# Reshaping a helical minibinder against an exportin-1 domain

The target was an exportin-1 C-terminal domain-containing protein from a flowering plant, possibly just one domain of it.

Target sequence: MLNVYRMYSELVSASITDGGPYASKTSFVKLLRSVKRETLKLIETFLDKAEDQLHIGKQFVSPMMEYVLADYARNVPDARESEVLSLFATIINKYKATMLDDVPNIFEAVFQCTLEDLK

Starting 78-residue minibinder: SMIAILRRLLLHFGRLEELLERIIDYLEEAKEAGDEGFSENHERALEVAKASLKETKKKRKSTKKELEEEEEEEEEEQ

Structure prediction before any mutation:
Amino acid sequence: MLNVYRMYSELVSASITDGGPYASKTSFVKLLRSVKRETLKLIETFLDKAEDQLHIGKQFVSPMMEYVLADYARNVPDARESEVLSLFATIINKYKATMLDDVPNIFEAVFQCTLEDLK
Amino acid sequence: SMIAILRRLLLHFGRLEELLERIIDYLEEAKEAGDEGFSENHERALEVAKASLKETKKKRKSTKKELEEEEEEEEEEQ
Repeated sequence: MLNVYRMYSELVSASITDGGPYASKTSFVKLLRSVKRETLKLIETFLDKAEDQLHIGKQFVSPMMEYVLADYARNVPDARESEVLSLFATIINKYKATMLDDVPNIFEAVFQCTLEDLK
Repeated sequence: SMIAILRRLLLHFGRLEELLERIIDYLEEAKEAGDEGFSENHERALEVAKASLKETKKKRKSTKKELEEEEEEEEEEQ
């Protein structure tokens, strides 16, 4: 799942950066963003399916959220997907004790993006 | 419930499959037309879309099998 998200995030960035006839089409960029959103929904649904909170939290969820939040922060505001914030809220609610050490860093990253948007 | 979760997975795998097919069609038509705006980045995007479609179809089949198994277990409990 993380590999799929990374590949699609690179596709969106490449398409926006190139600015060519294929990248300039609004419908194509919308398709790429829709793929990103469905990938996040798949990740969220997979976490709902998983019942072993402690092992999943340590091995998959923390590295995944660091990567996804770093990618969210690098996006321009129009490329930021609100589903990232929904996924983060779901993870915090589900894995509270497991995520205690990571929570301050995650909140700081999200807060910094919000401050940048207010400029 | 597990049955509801598996149905949600199938829903999102199905939507992802449709989106990837549309992206592939778009890029293949542009490549075949010989548009000089079609770059190495677009060729890479096409390769990633095809690989992702193959993986999505595989996961969709696997998920459908899990759903059928869960539905059989529910029937046996009744």

The site was helical, with the target's hydrophobic M7, Y8, L11, F28, L31, V35 and L42 bordered by charged E38, K41, D48 and K49. Binder helix 1 ran from target K49 to F28, while helix 2 lay over M7, Y8 and L11. All structures and outcomes here were computed, not measured. Each variant was compared with the baseline, the best design up to that point.

## 1. L19T, H42W, V48Y

Binder L19 rested on target S34 and V35, H42 grazed D18, and V48 lay against M7 and Y8. With these swaps, predicted affinity fell sharply. No reliable complex emerged, so crowding by the two aromatics was only a guess at the cause.

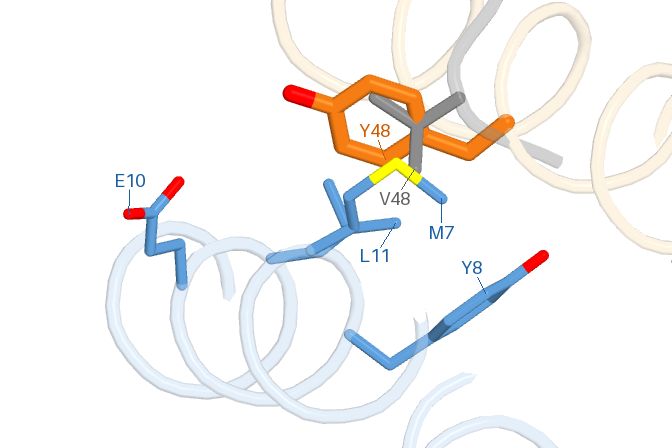
V48Y beside target M7, Y8 and L11, with the old side chain gray, the new one orange and target residues blue. The close-ups each come from a single predicted structure, whose polar contacts are dashed; only those that persist from model to model count as bonds in the text.

## 2. R15M, Y26K, V48A

Binder R15 leaned on target E38, Y26 on F28, and V48 on M7 and Y8. Edited this way, the binder was expected to bind far less strongly. Its placement became uncertain, perhaps because it had surrendered both nonpolar surface and a charge complementary to E38.

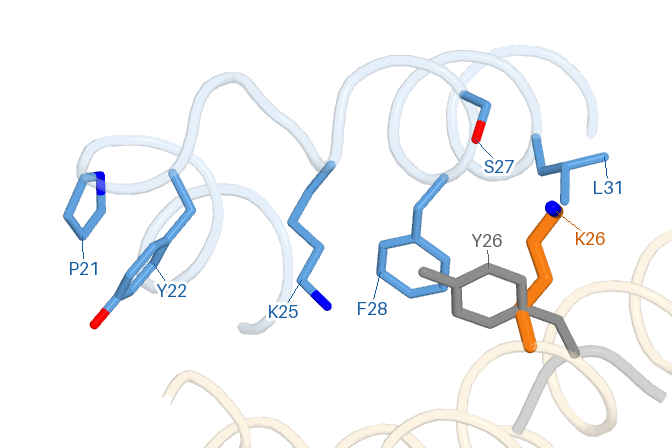
Y26K near target S27, F28 and L31.

## 3. F13P, R15Q, R22N

These helix 1 residues touched target L42, E38 and L31, respectively. The variant was flagged as probably much looser than the baseline, with no dependable pose. Proline, lacking the amide hydrogen a helix needs, was the obvious suspect, though it was not tested alone.

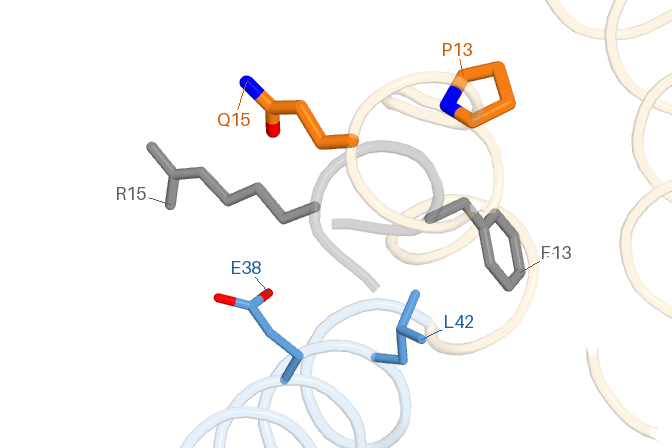
R15Q and F13P overlaid on the baseline pose, with target E38 and L42.

## 4. A49S, T56M, E69R

None of these helix 2 residues had a steady target contact. Predicted affinity increased, and this became the baseline. Binder S49 hydrogen-bonded to target Y8, M56 reached M1, and R69 stayed unengaged. The added contacts plausibly secured helix 2, outweighing some lost packing on helix 1.

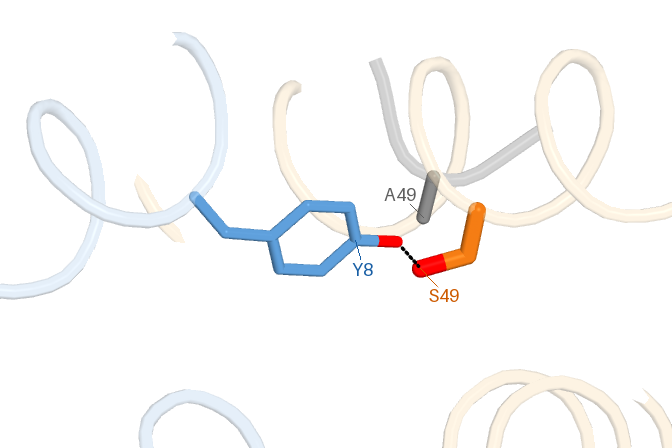
A49S beside target Y8.

## 5. H12S, L19W, I23V

Binder H12 hydrogen-bonded to target E38 and touched K41 and L42; L19 covered S34 and V35, and I23 met L31. With these swaps, predicted affinity stayed about where it was, and the baseline stood. S12 kept only target L42, V23 kept L31, and W19 spread across L31, S34 and E38. A new salt bridge from binder R15 to E38 may have offset the lost hydrogen bond.

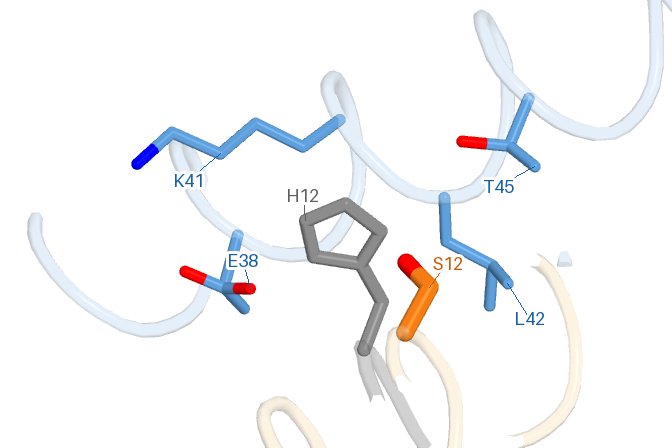
H12S among target E38, K41, L42 and T45.

## 6. L6I, L19F, K59S

Binder L6 lay against target K49, L19 against S34 and V35, and K59 brushed M1. This binder was expected to bind less strongly. F19 retained both partners, but I6 nearly let go and S59 touched nothing. Binder A45 and V48 also left target L11, which may have contributed.

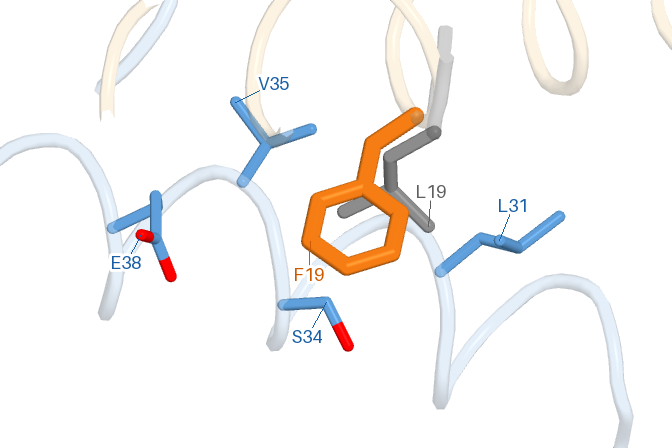
L19F near target L31, S34, V35 and E38.

## 7. L9M, L20F, K59Q

Binder L9 touched target T45, L20 touched V35, and K59 skimmed M1. The variant came out as probably tighter and became the baseline. M9 spanned target L42, T45 and K49, while F20 reached V4, Y8 and V35, linking two target helices. Q59 made no steady contact, and binder R15 gained a salt bridge to E38. Broader hydrophobic packing was the likely benefit, though no single swap could be credited.

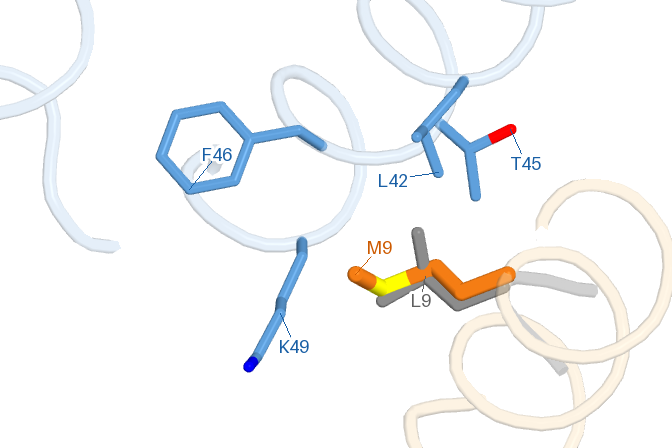
L9M alongside target L42, T45, F46 and K49.

## 8. R15L, L19Q, A45F

Binder R15 paired with target E38, L19 sat on S34 and V35, and A45 nestled against L11 and F28. Modelled affinity decreased steeply. L15 could form no salt bridge, although Q19 hydrogen-bonded to target S34. F45 traded F28 for M7, and binder N41, H42 and R44 each lost a contact, suggesting that the ring displaced helix 2.

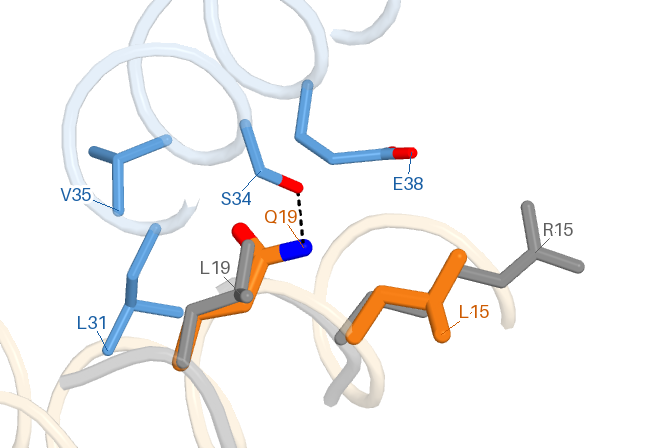
L19Q and R15L facing target L31, S34, V35 and E38.

## 9. F13W, L19Q, F20M

Binder F13 contacted target L42, L19 contacted S34 and V35, and F20 bridged V4, Y8 and V35. With these swaps, predicted affinity fell. W13 added target M1 and F46, Q19 engaged only S34, and M20 only V35. Binder H12 and R15 lost their polar bonds to E38, possibly because the larger indole shifted helix 1.

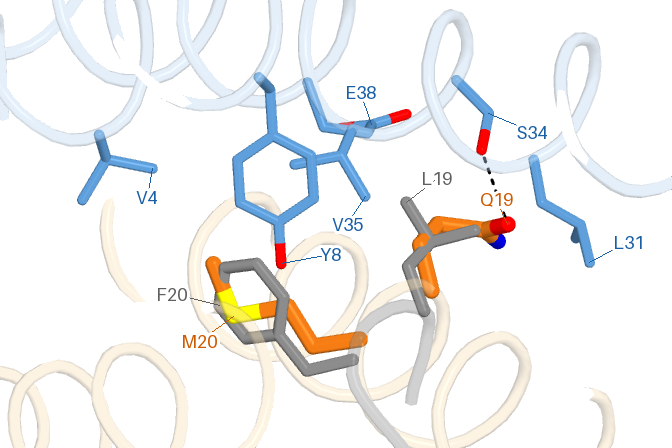
L19Q and F20M near target V4, Y8, S34 and V35.

## 10. R8S, M9L, A45L

Binder R8 formed a salt bridge with target D48 and touched T45; M9 covered L42, T45 and K49, and A45 met L11 and F28. The edited binder was expected to bind much less strongly. S8 lost the bridge, L9 reached only target T45 and F46, and L45 exchanged F28 for Y8. Binder R15 also lost its bridge, so weaker charge pairing and crowding at position 45 probably combined.

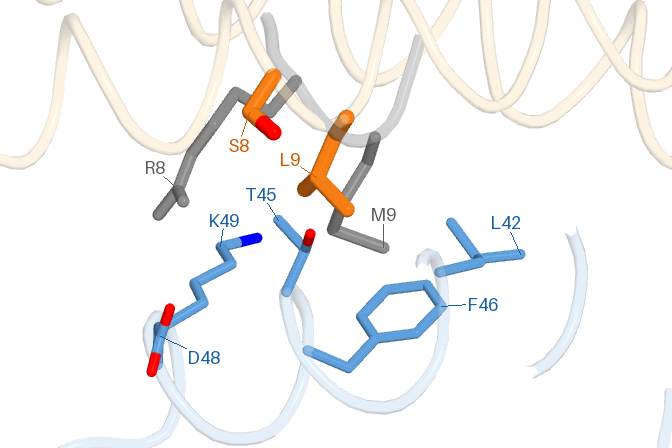
M9L and R8S near target L42, T45, D48 and K49.

## 11. F20H, N41I, S49W

Binder F20 lay on target V4, Y8 and V35, while N41 and S49 hydrogen-bonded to S15 and Y8, respectively. This variant was flagged as probably far looser. H20 hydrogen-bonded to Y8, I41 lost contact, and W49 pressed into target Y8, L11, L32 and V35. Binder R44, A45 and V48 each lost a partner, as though tryptophan had wedged helix 2 away.

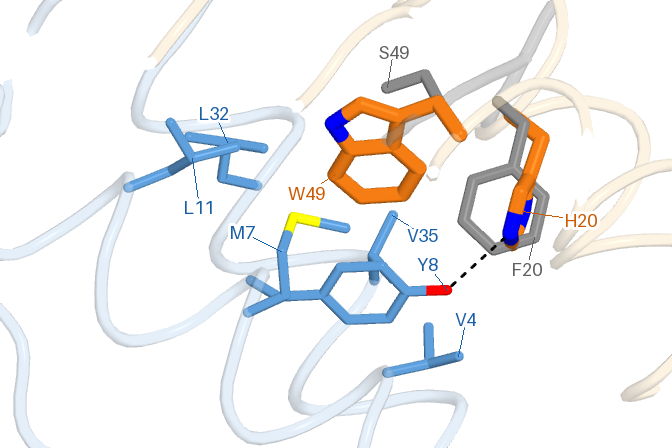
S49W and F20H near target Y8, L11, L32 and V35.

## 12. F20W, R22V, N41V

Binder F20 occupied the target's V4, Y8 and V35 patch, R22 touched L31, and N41 bonded to S15. Predicted affinity decreased greatly, and no trustworthy pose remained to explain why. Valine cannot make asparagine's side-chain hydrogen bonds and is a poor helix former, either of which might have mattered.

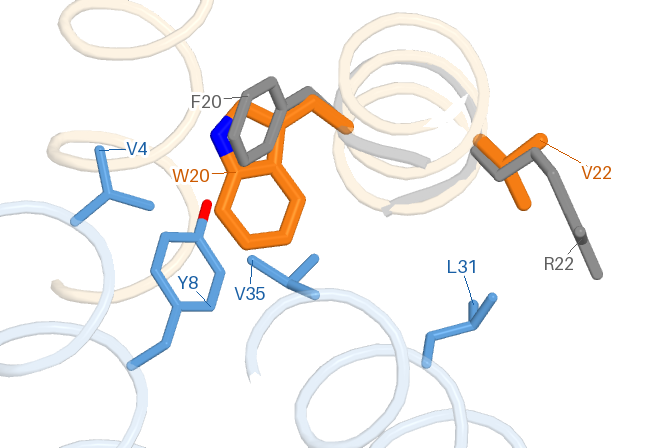
F20W and R22V overlaid on the baseline pose, with target V4, Y8, L31 and V35.

## 13. M2K, L19V, R44M

Binder M2 rested on target K49, L19 on S34 and V35, and R44 on L11. With these swaps, computed affinity dropped a long way. K2 disengaged, perhaps repelled by target K49, while V19 added L31 and M44 kept L11. Binder V48 lost L11, but the contacts hardly explained so large a decline.

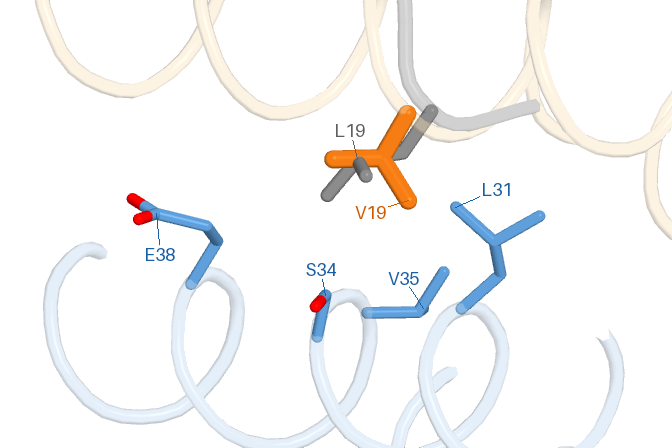
L19V beside target L31, S34 and V35.

## 14. F20R, L27H, V48L

Binder F20 touched target V4, Y8 and V35; L27 touched F28; V48 touched M7, Y8 and L11. This binder was expected to bind about as strongly, leaving the baseline in place. H27 lost contact and L48 kept target M7 and Y8. R20 both packed against and hydrogen-bonded to Y8, which may have compensated for the missing ring.

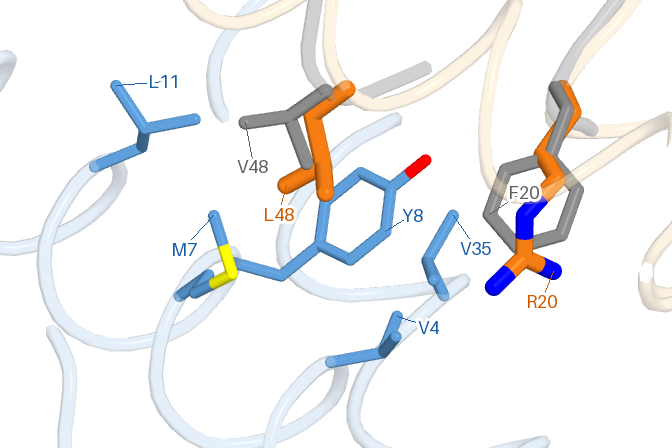
V48L and F20R around target V4, M7, Y8 and L11.

## 15. H12Q, V48F, S52L

Binder H12 engaged target E38, K41 and L42; V48 covered M7, Y8 and L11; S52 only skirted V4, M7 and Y8. The variant was judged probably much looser. Q12 hydrogen-bonded instead to target T45 and the K41 backbone, F48 moved onto V4 and M7, and L52 met V4 and Y8. Added bulk may have tilted the binder, whose R8 lost its bridge to D48.

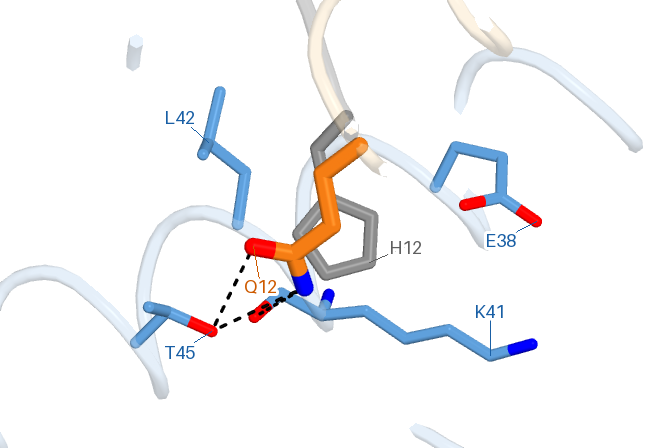
H12Q among target E38, K41, L42 and T45.

## 16. M9Y, F20M, R44A

Binder M9 spanned target L42, T45 and K49; F20 spanned V4, Y8 and V35; R44 leaned on L11. Predicted affinity was roughly maintained, and the baseline was kept. Y9 held all three partners and added target F46, perhaps balancing M20, which touched only Y8, and A44, which scarcely reached L11.

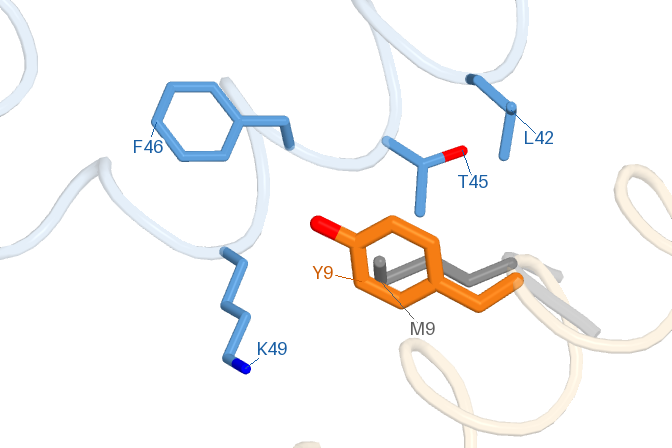
M9Y alongside target L42, T45, F46 and K49.

## 17. M9L, R44L, M56I

Binder M9 again lay across target L42, T45 and K49, with R44 on L11 and M56 just brushing V4 and L42. With these swaps, predicted affinity fell. L9 touched only target T45 and F46, while L44 and I56 had no steady contacts. Leucine's shorter reach at position 9 probably contributed, along with binder N41 losing S15 and V48 losing L11.

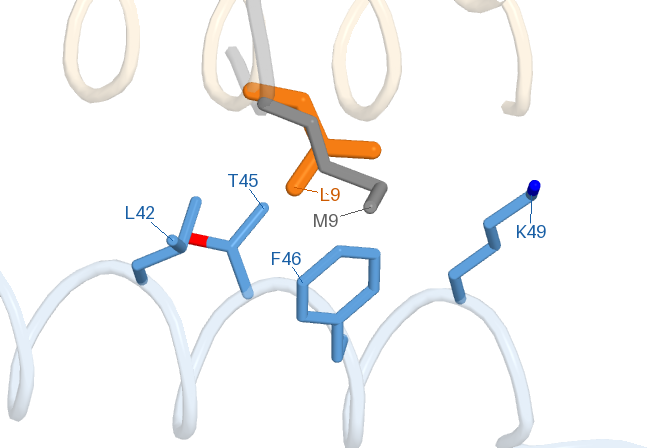
M9L near target L42, T45, F46 and K49.

## What the predictions favored

The best design was variant 7, carrying A49S, T56M and E69R along with L9M, L20F and K59Q. Its modelled interface was confident, and it was predicted to bind far better than the start.

Final sequence: SMIAILRRMLLHFGRLEELFERIIDYLEEAKEAGDEGFSENHERALEVSKASLKEMKKQRKSTKKELEREEEEEEEEQ

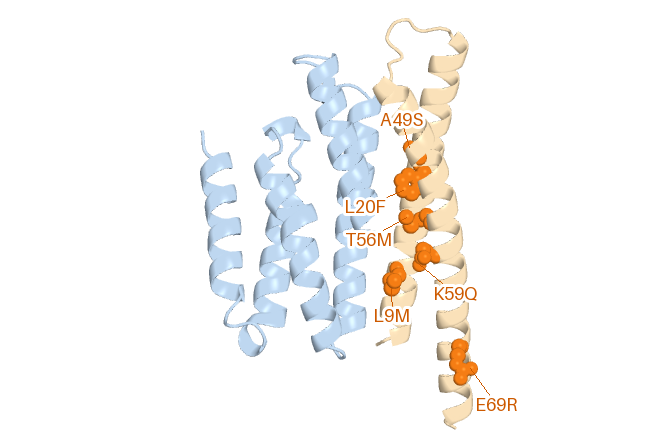
The final complex, with the target pale blue, the binder pale orange and side chains changed from the start as orange spheres.

Swaps always came in threes, so preferences at single positions remained inferences. On binder helix 1, the predictions favored a far-reaching side chain at position 9, methionine or tyrosine, across target L42, T45 and K49. Phenylalanine at 20 best linked target V4, Y8 and V35, although arginine and methionine were tolerated in some combinations. Binder F13, L16, L19, I23 and Y26 continued the hydrophobic stripe from target L42 to F28. Arginines at 8 and 15 complemented target D48 and E38, and every variant replacing either fared far worse.

On binder helix 2, the predictions favored compact side chains: alanine at 45 against target L11 and F28, valine or leucine at 48 over M7 and Y8, serine at 49 bonding to Y8, and polar asparagine at 41 near S15. They argued against bulky residues at 45 and 49, aromatics at 48, branched hydrophobics at 41, lysine facing target K49, and proline within helix 1.